The target was a phosphoribosyltransferase.

Target sequence: MSDDKVDRVAEIRRALAVSAGGYLRNPIREQSATCRTCTTPVNGYDRCYPCNQLHTTFGIADLVVPLTYGIEGEQSHFLVRHYKDDQDAAVRQRLTVVMNRLLFLGIVMHEPCIERKIGQPVDRRLAVPSLSGRSGVHPFIEMTTNMHATGPSPLLVPAPGASSARIVSASQFNLAPETDLTGEHVLILDDTWTRGSRTQSAALALRRYGAKYVSVMVVSRYLKPSYDENAKFIKERLRRDYDPYICPVTGGDCP

Starting minibinder sequence: MSKAFKEWLKKTPPKILEIVFLLFMIKSAKHMLKKAIKVGDKEDIKIFRDEIKVFKKELKKVIAS

The predicted pose of the binder on its target:
Amino acid sequence: MSDDKVDRVAEIRRALAVSAGGYLRNPIREQSATCRTCTTPVNGYDRCYPCNQLHTTFGIADLVVPLTYGIEGEQSHFLVRHYKDDQDAAVRQRLTVVMNRLLFLGIVMHEPCIERKIGQPVDRRLAVPSLSGRSGVHPFIEMTTNMHATGPSPLLVPAPGASSARIVSASQFNLAPETDLTGEHVLILDDTWTRGSRTQSAALALRRYGAKYVSVMVVSRYLKPSYDENAKFIKERLRRDYDPYICPVTGGDCP
Amino acid sequence: MSKAFKEWLKKTPPKILEIVFLLFMIKSAKHMLKKAIKVGDKEDIKIFRDEIKVFKKELKKVIAS
Repeated sequence: MSDDKVDRVAEIRRALAVSAGGYLRNPIREQSATCRTCTTPVNGYDRCYPCNQLHTTFGIADLVVPLTYGIEGEQSHFLVRHYKDDQDAAVRQRLTVVMNRLLFLGIVMHEPCIERKIGQPVDRRLAVPSLSGRSGVHPFIEMTTNMHATGPSPLLVPAPGASSARIVSASQFNLAPETDLTGEHVLILDDTWTRGSRTQSAALALRRYGAKYVSVMVVSRYLKPSYDENAKFIKERLRRDYDPYICPVTGGDCP
Repeated sequence: MSKAFKEWLKKTPPKILEIVFLLFMIKSAKHMLKKAIKVGDKEDIKIFRDEIKVFKKELKKVIAS
């Protein structure tokens, strides 16, 4: 990494910690305490129920890397819900800067960590489009394009007849243009992980095109405090300010 | 690690894949419905009941096609 890039990373880490560190929360990766896939709290299990079902049966995403929790009712969830469409332009701008900084650090600092865990370099990045049924430019795709996080081609697009329901199906997405991904490690970028349905559908689609490895970097992992033991986990483990030096791939030091 | 799954995905007719995924989605939505009922979240109860309805309707359609 060049000296200019090192200086830029240090600047962005500090800026993120100052501007949003009070509400951003590092995903925790701890055996028996958080899901090995999506980092949601678990009580003694290796994976949460949805991820365990998908992992053991289908094995669709090889690695999932959330960058922060999105706690319902807190600013961390407001961030991902409002960065693209809040009425107040100043709010949209401030929240978009936070989203940009999180994703920039995730890619620049931690794509190498993903590559080490998988054992193969990332060959390309693709952003997940909305399945709203309307064609057009999506705010998250615009953001990733503007950051040069993704190339201009190919793109994941909603397939004809794709459902906005939480279906997990390879048929939800196509590549445009159709592209042979044989042997590739593809990194999928997405803004939100609730149960992972949209992102895992994208992973399945990419495997149909030949992808050997599919990794996911998702900005926010949704937490609902009223479910399971989530309120206790939030109270006990998620009250420290965000530390931009913690690796989201390991939950500690970079591998 | 997913070599067997990749081969299964390539060899399995699309109709069969759709049926298998729909069955797992129904199971997952029922699991979430139990959680929503436990905590009395009326909005989530409605969402998960509606999801189950949609998945079952789609399953019938795929089986019949």

Every structure and binding outcome described here was predicted by computation rather than measured.

The first round applied M25R to the starting design, and predicted binding was reduced. Met25, in binder helix 2, had rested against target Ile167 and Val168, whereas the arginine variant could not be placed reliably. A charged group was probably a poor match for these hydrophobic loop residues. The starting design remained the template, the best design so far, on which each new swap was made.

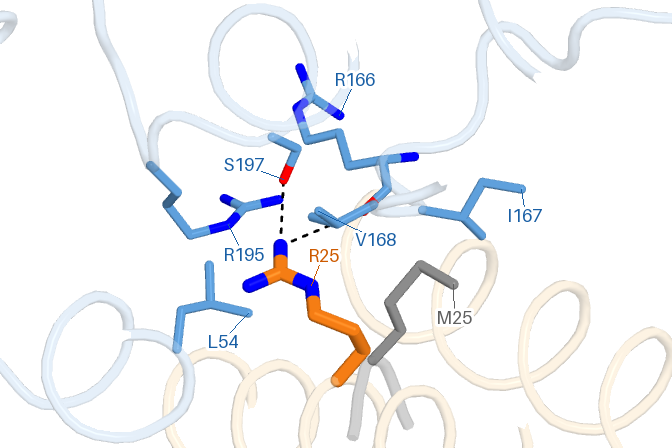
M25R is shown with target Ile167 and Val168, with the old side chain in gray, the new one in orange and target residues in blue. Throughout, dashed lines are the polar contacts of just the one model drawn; only those that persist from model to model count as bonds in the text.

S28I, also in helix 2, was strongly favored by the calculation. Ser28 had only grazed target Tyr49, Pro50 and Arg195, while Ile28 packed against Tyr49, Pro50, Gln53 and Leu54. The larger, nonpolar side chain apparently filled space that serine had left open. Binder Phe5 also gained contacts with target Thr57 and Gly59. This variant became the template.

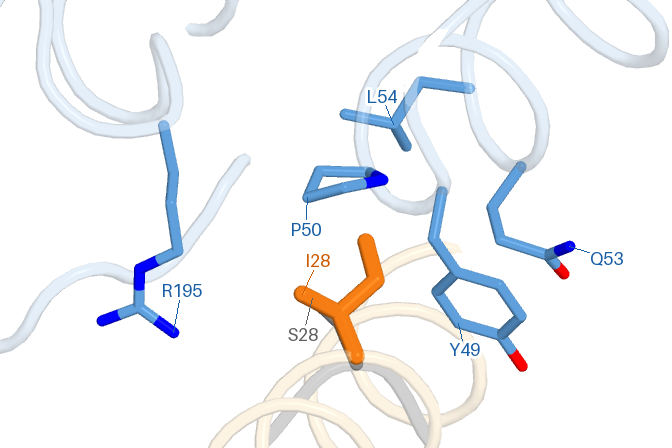
S28I is shown with target Tyr49, Pro50, Gln53 and Leu54.

With M32Q, predicted binding was sharply reduced. Met32 of helix 2 had lain against target Arg195 and Tyr227, and no dependable binding mode emerged with glutamine. The two side chains are similar in length, which suggests that the nonpolar character of methionine was what mattered.

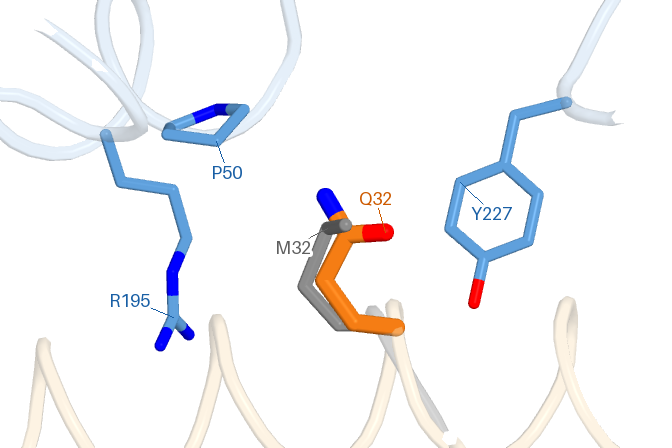
M32Q is overlaid on the template's pose beside target Pro50, Arg195 and Tyr227.

F21N+L22S left predicted binding about unchanged, and the template was kept. In helix 2, Phe21 had contacted target Leu54, Phe58, Ile60, Val168 and Leu204, whereas Asn21 hydrogen-bonded to the Val168 backbone. Ser22 lost the contact that Leu22 had made with target Ile167. The hydrogen bond and small adjustments in helix 1, where binder Leu9 reached target Phe58, may have offset the lost packing.

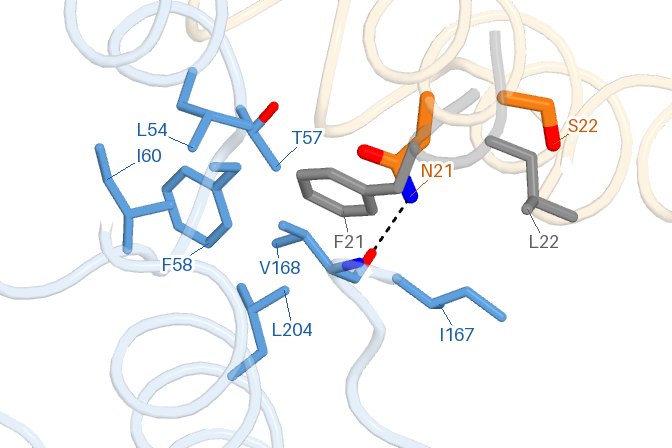
F21N+L22S is shown with target Leu54, Phe58, Ile167, Val168 and Leu204.

I28Y scored far below the template. Ile28 had fitted against target Tyr49, Pro50, Gln53 and Leu54, but the placement of the tyrosine variant was uncertain. Together with the result for serine, this pointed to a site suited to a medium-sized aliphatic group, with too little room for a phenol ring.

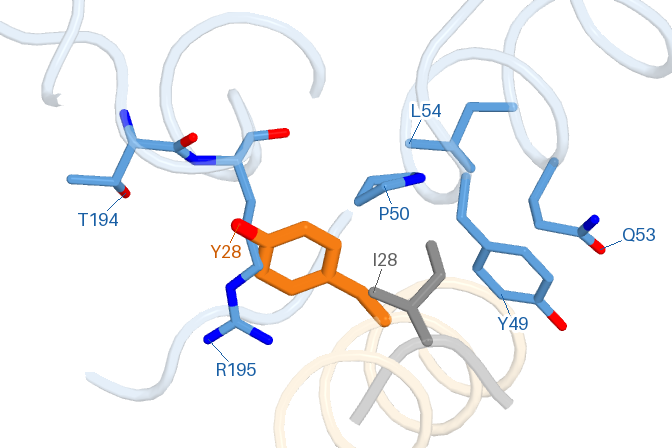
I28Y is overlaid on the template's pose beside target Tyr49, Pro50, Gln53 and Leu54.

The next round combined F5Y+A29K and was strongly disfavored by the calculation. Phe5 of helix 1 had packed against target Thr57, Phe58 and Gly59, and Ala29 of helix 2 had just reached target Arg195. The variant gave no reliable complex. A lysine near that arginine could have caused repulsion, or the added hydroxyl could have been hard to bury, but neither swap was tested alone.

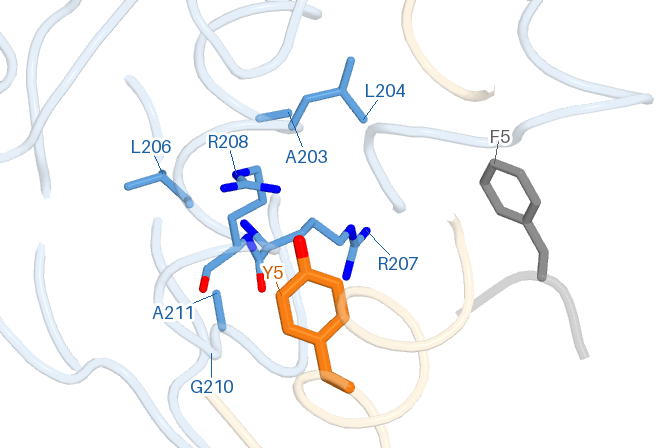
F5Y is overlaid on the template's pose beside target Leu204, Arg207 and Arg208.

F55K, in helix 3, was predicted to diminish binding severely. Phe55 had leaned on target Arg166 and Ile167, and the lysine variant found no well-defined position. The swap probably both removed a broad packing surface and brought a positive charge close to the arginine.

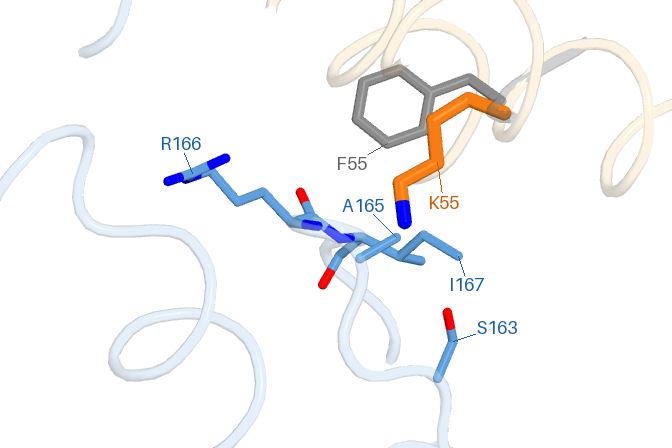
F55K is overlaid on the template's pose beside target Arg166 and Ile167.

D44L scored far below the template. Asp44 of helix 3 had formed a salt bridge with target Lys224 and a hydrogen bond with Tyr227. Leucine can form neither, a plausible reason why the complex could no longer be modelled with confidence.

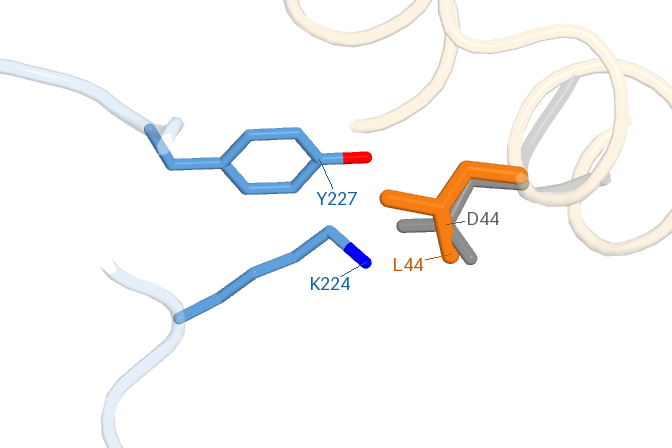
D44L is overlaid on the template's pose beside target Lys224 and Tyr227.

After F5W, predicted binding was essentially unchanged. Trp5 kept the contacts of Phe5 with target Phe58 and Gly59, lost the one with Thr57, and added a hydrogen bond to the Phe58 backbone. The larger ring appeared to be tolerated without net benefit and was not carried forward.

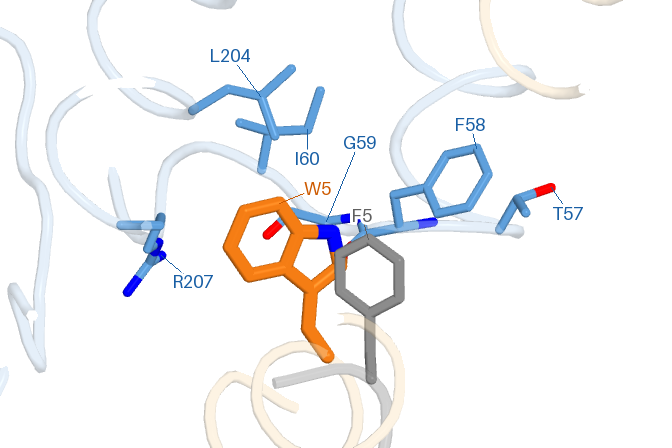
F5W is shown with target Thr57, Phe58 and Gly59.

E51S was heavily disfavored by the calculation. Glu51 of helix 3 had formed a salt bridge with target Arg195, and the serine variant yielded no trustworthy arrangement. This template may have depended on an acidic group in that region, although a poor fit of serine itself could not be excluded.

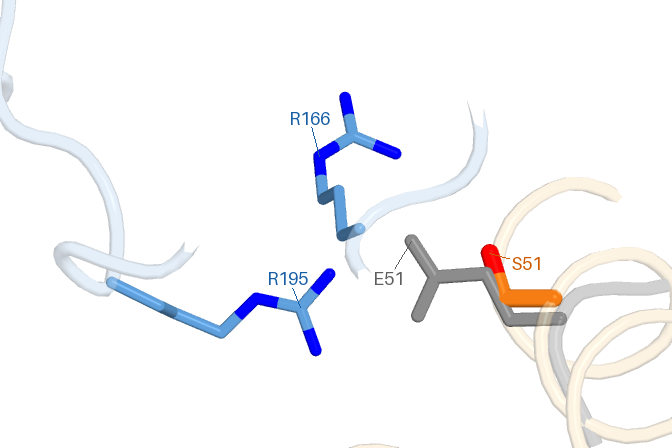
E51S is overlaid on the template's pose beside target Arg166 and Arg195.

I47D+F55Y, both in helix 3, improved predicted binding and gave the new template. Ile47 had made no consistent target contact, whereas Asp47 formed a salt bridge with target Arg166. Tyr55 no longer packed against Arg166 as Phe55 had, but stayed on target Ile167 and hydrogen-bonded to the Val168 backbone. The binder also shifted, gaining contacts with target Pro50, Ser226 and Tyr227 and losing some near its own N terminus. Either new polar interaction, or the shift, could have contributed.

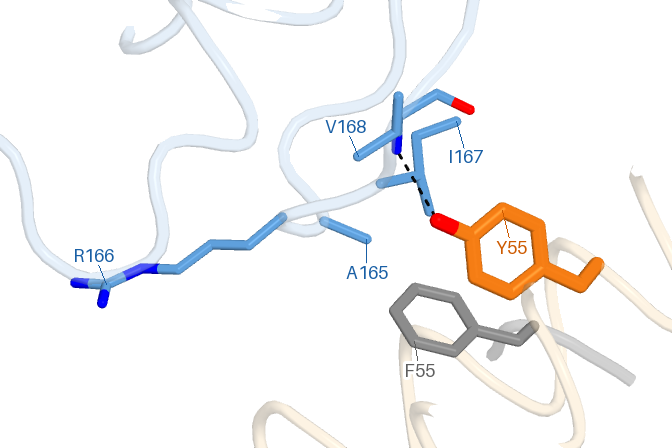
F55Y is shown with target Arg166, Ile167 and Val168.

F24E+V39S scored about level with the template and was not retained. In helix 2, Phe24 had only brushed target Gln53, while Glu24 packed against it and formed a hydrogen bond. Ser39 preserved the contacts of Val39 with target Ser226 and Tyr227 and added a hydrogen bond to Ser226. Such bonds may have gained little in competition with water, and binder Asp41 also came near the like-charged target Glu72.

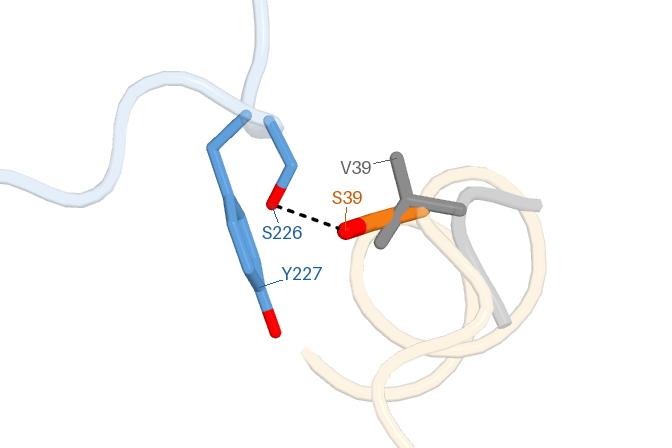
V39S is shown with target Ser226 and Tyr227.

F21I+A36I made no appreciable difference to predicted binding, so the template stood. Ile21 contacted target Phe58, where Phe21 in this template had contacted Val168. Further along helix 2, Ile36 packed against target Tyr227, which Ala36 had scarcely reached. Binder Lys35 and Asp41 lost their packing against that tyrosine, so contacts seemed mainly to have been redistributed.

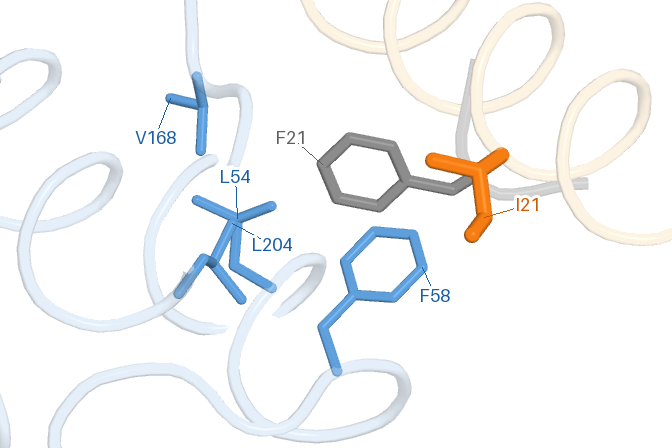
F21I is shown with target Leu54, Phe58, Val168 and Leu204.

E51A was predicted to boost binding and entered the template. Glu51 had packed against target Arg166 and Ile167 and paired with Arg195, whereas Ala51 made only glancing contact with Ala165, Arg166 and Ile167. These losses did not explain the gain. However, binder Asp47, absent when E51S was tested, now packed against Arg166 and may have made a second acid nearby unnecessary. Alanine also stabilizes helices better than serine, so either the background or the residue could account for the contrast.

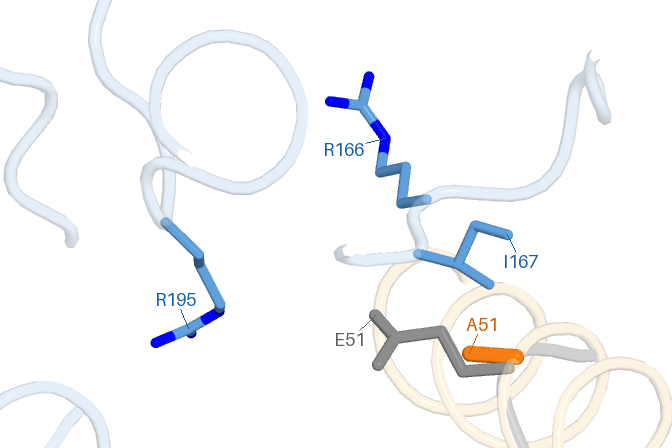
E51A is shown with target Arg166, Ile167 and Arg195.

L17R+V39Y scored above the template, and both helix 2 swaps were carried forward. Arg17, like Leu17, made only marginal contact with target Phe58. Val39 had contacted target Ser226 and Tyr227, while Tyr39 packed against Tyr227 and Asp228 and hydrogen-bonded to the Asp228 backbone. Elsewhere, binder Asp41 no longer lay near target Glu72, and packing was gained on target Gln53, Thr57 and Phe58. The tyrosine changed local contacts more visibly, but the contributions of the two swaps were not separated.

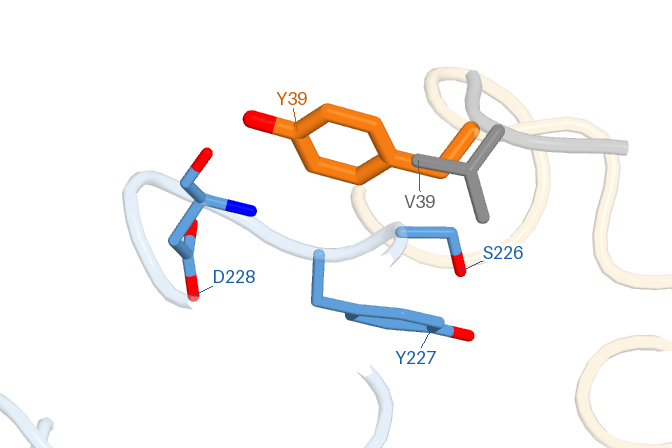
V39Y is shown with target Ser226, Tyr227 and Asp228.

D44E+A51V was neither favored nor disfavored by the calculation and was set aside. Asp44 had formed salt bridges with target Arg195 and Lys224 and a hydrogen bond with Tyr227, whereas the longer Glu44 paired with Arg166 and Arg195. Val51 packed against target Arg166 and Ile167 more fully than alanine had, with no net advantage for the pair.

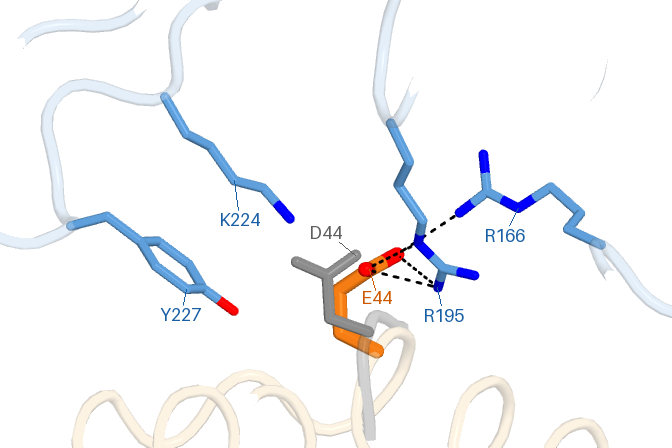
D44E, from D44E+A51V, is shown with target Arg166, Arg195, Lys224 and Tyr227.

D44E alone left predicted binding about the same and was not adopted. Glu44 again exchanged target Lys224 for Arg166 while keeping Arg195, and binder Asp41 took over hydrogen bonding to target Tyr227. Read alongside D44L, this suggested that negative charge mattered more here than side-chain length. It also implied that A51V had been roughly neutral.

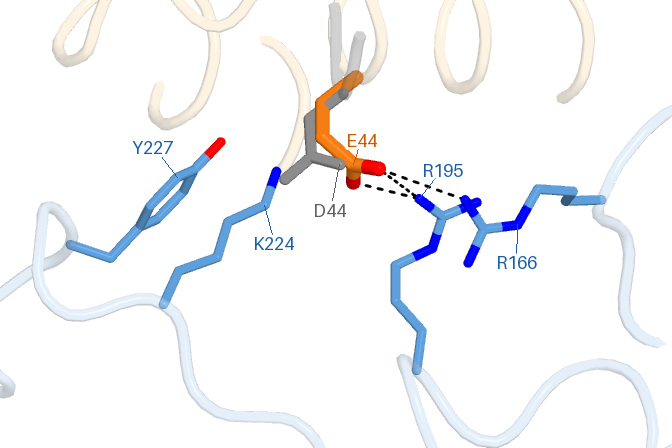
D44E is shown with target Arg166, Arg195, Lys224 and Tyr227.

The best design overall carried L17R+S28I+V39Y+I47D+E51A+F55Y. It scored far above the starting design, and its interface was predicted with confidence.

Final sequence: MSKAFKEWLKKTPPKIREIVFLLFMIKIAKHMLKKAIKYGDKEDIKDFRDAIKVYKKELKKVIAS

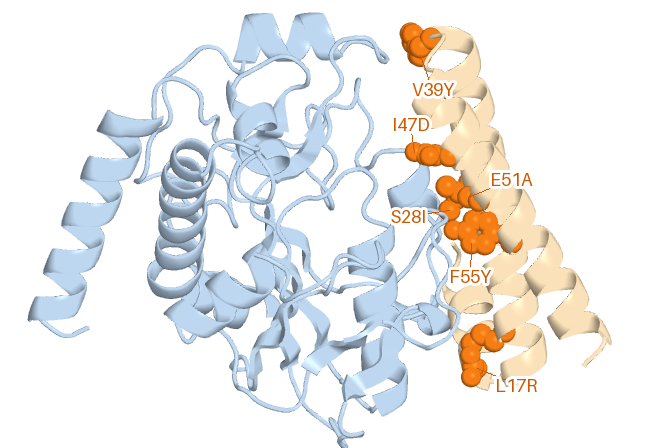
The whole final complex is shown with the target in pale blue, the binder in pale orange and the side chains that differ from the start as orange spheres.

Against this target, the predictions favored a largely hydrophobic face on binder helix 2: isoleucine at position 28 against target Pro50, Gln53 and Leu54, flanked by Met25 on Leu54 and Val168 and by Met32 on Pro50. On helix 3 they favored acidic side chains at positions 44 and 47, facing the target's basic cluster of Arg166, Arg195 and Lys224, with a small nonpolar residue at 51 once Asp47 was present. Binder Tyr39 and Tyr55 combined packing with hydrogen bonds to the backbone of target loops, although these residues, like Asp47, were introduced only in paired swaps.

Binder positions 21, 22 and 24 tolerated polar replacements in the combinations tested, and position 5 accepted tryptophan. The predictions disfavored positive charge at 25 or 55, serine or a bulky ring at 28, a polar amide at 32, a hydrophobic replacement for the acid at 44, the F5Y+A29K pair, and serine at 51 in a design lacking Asp47.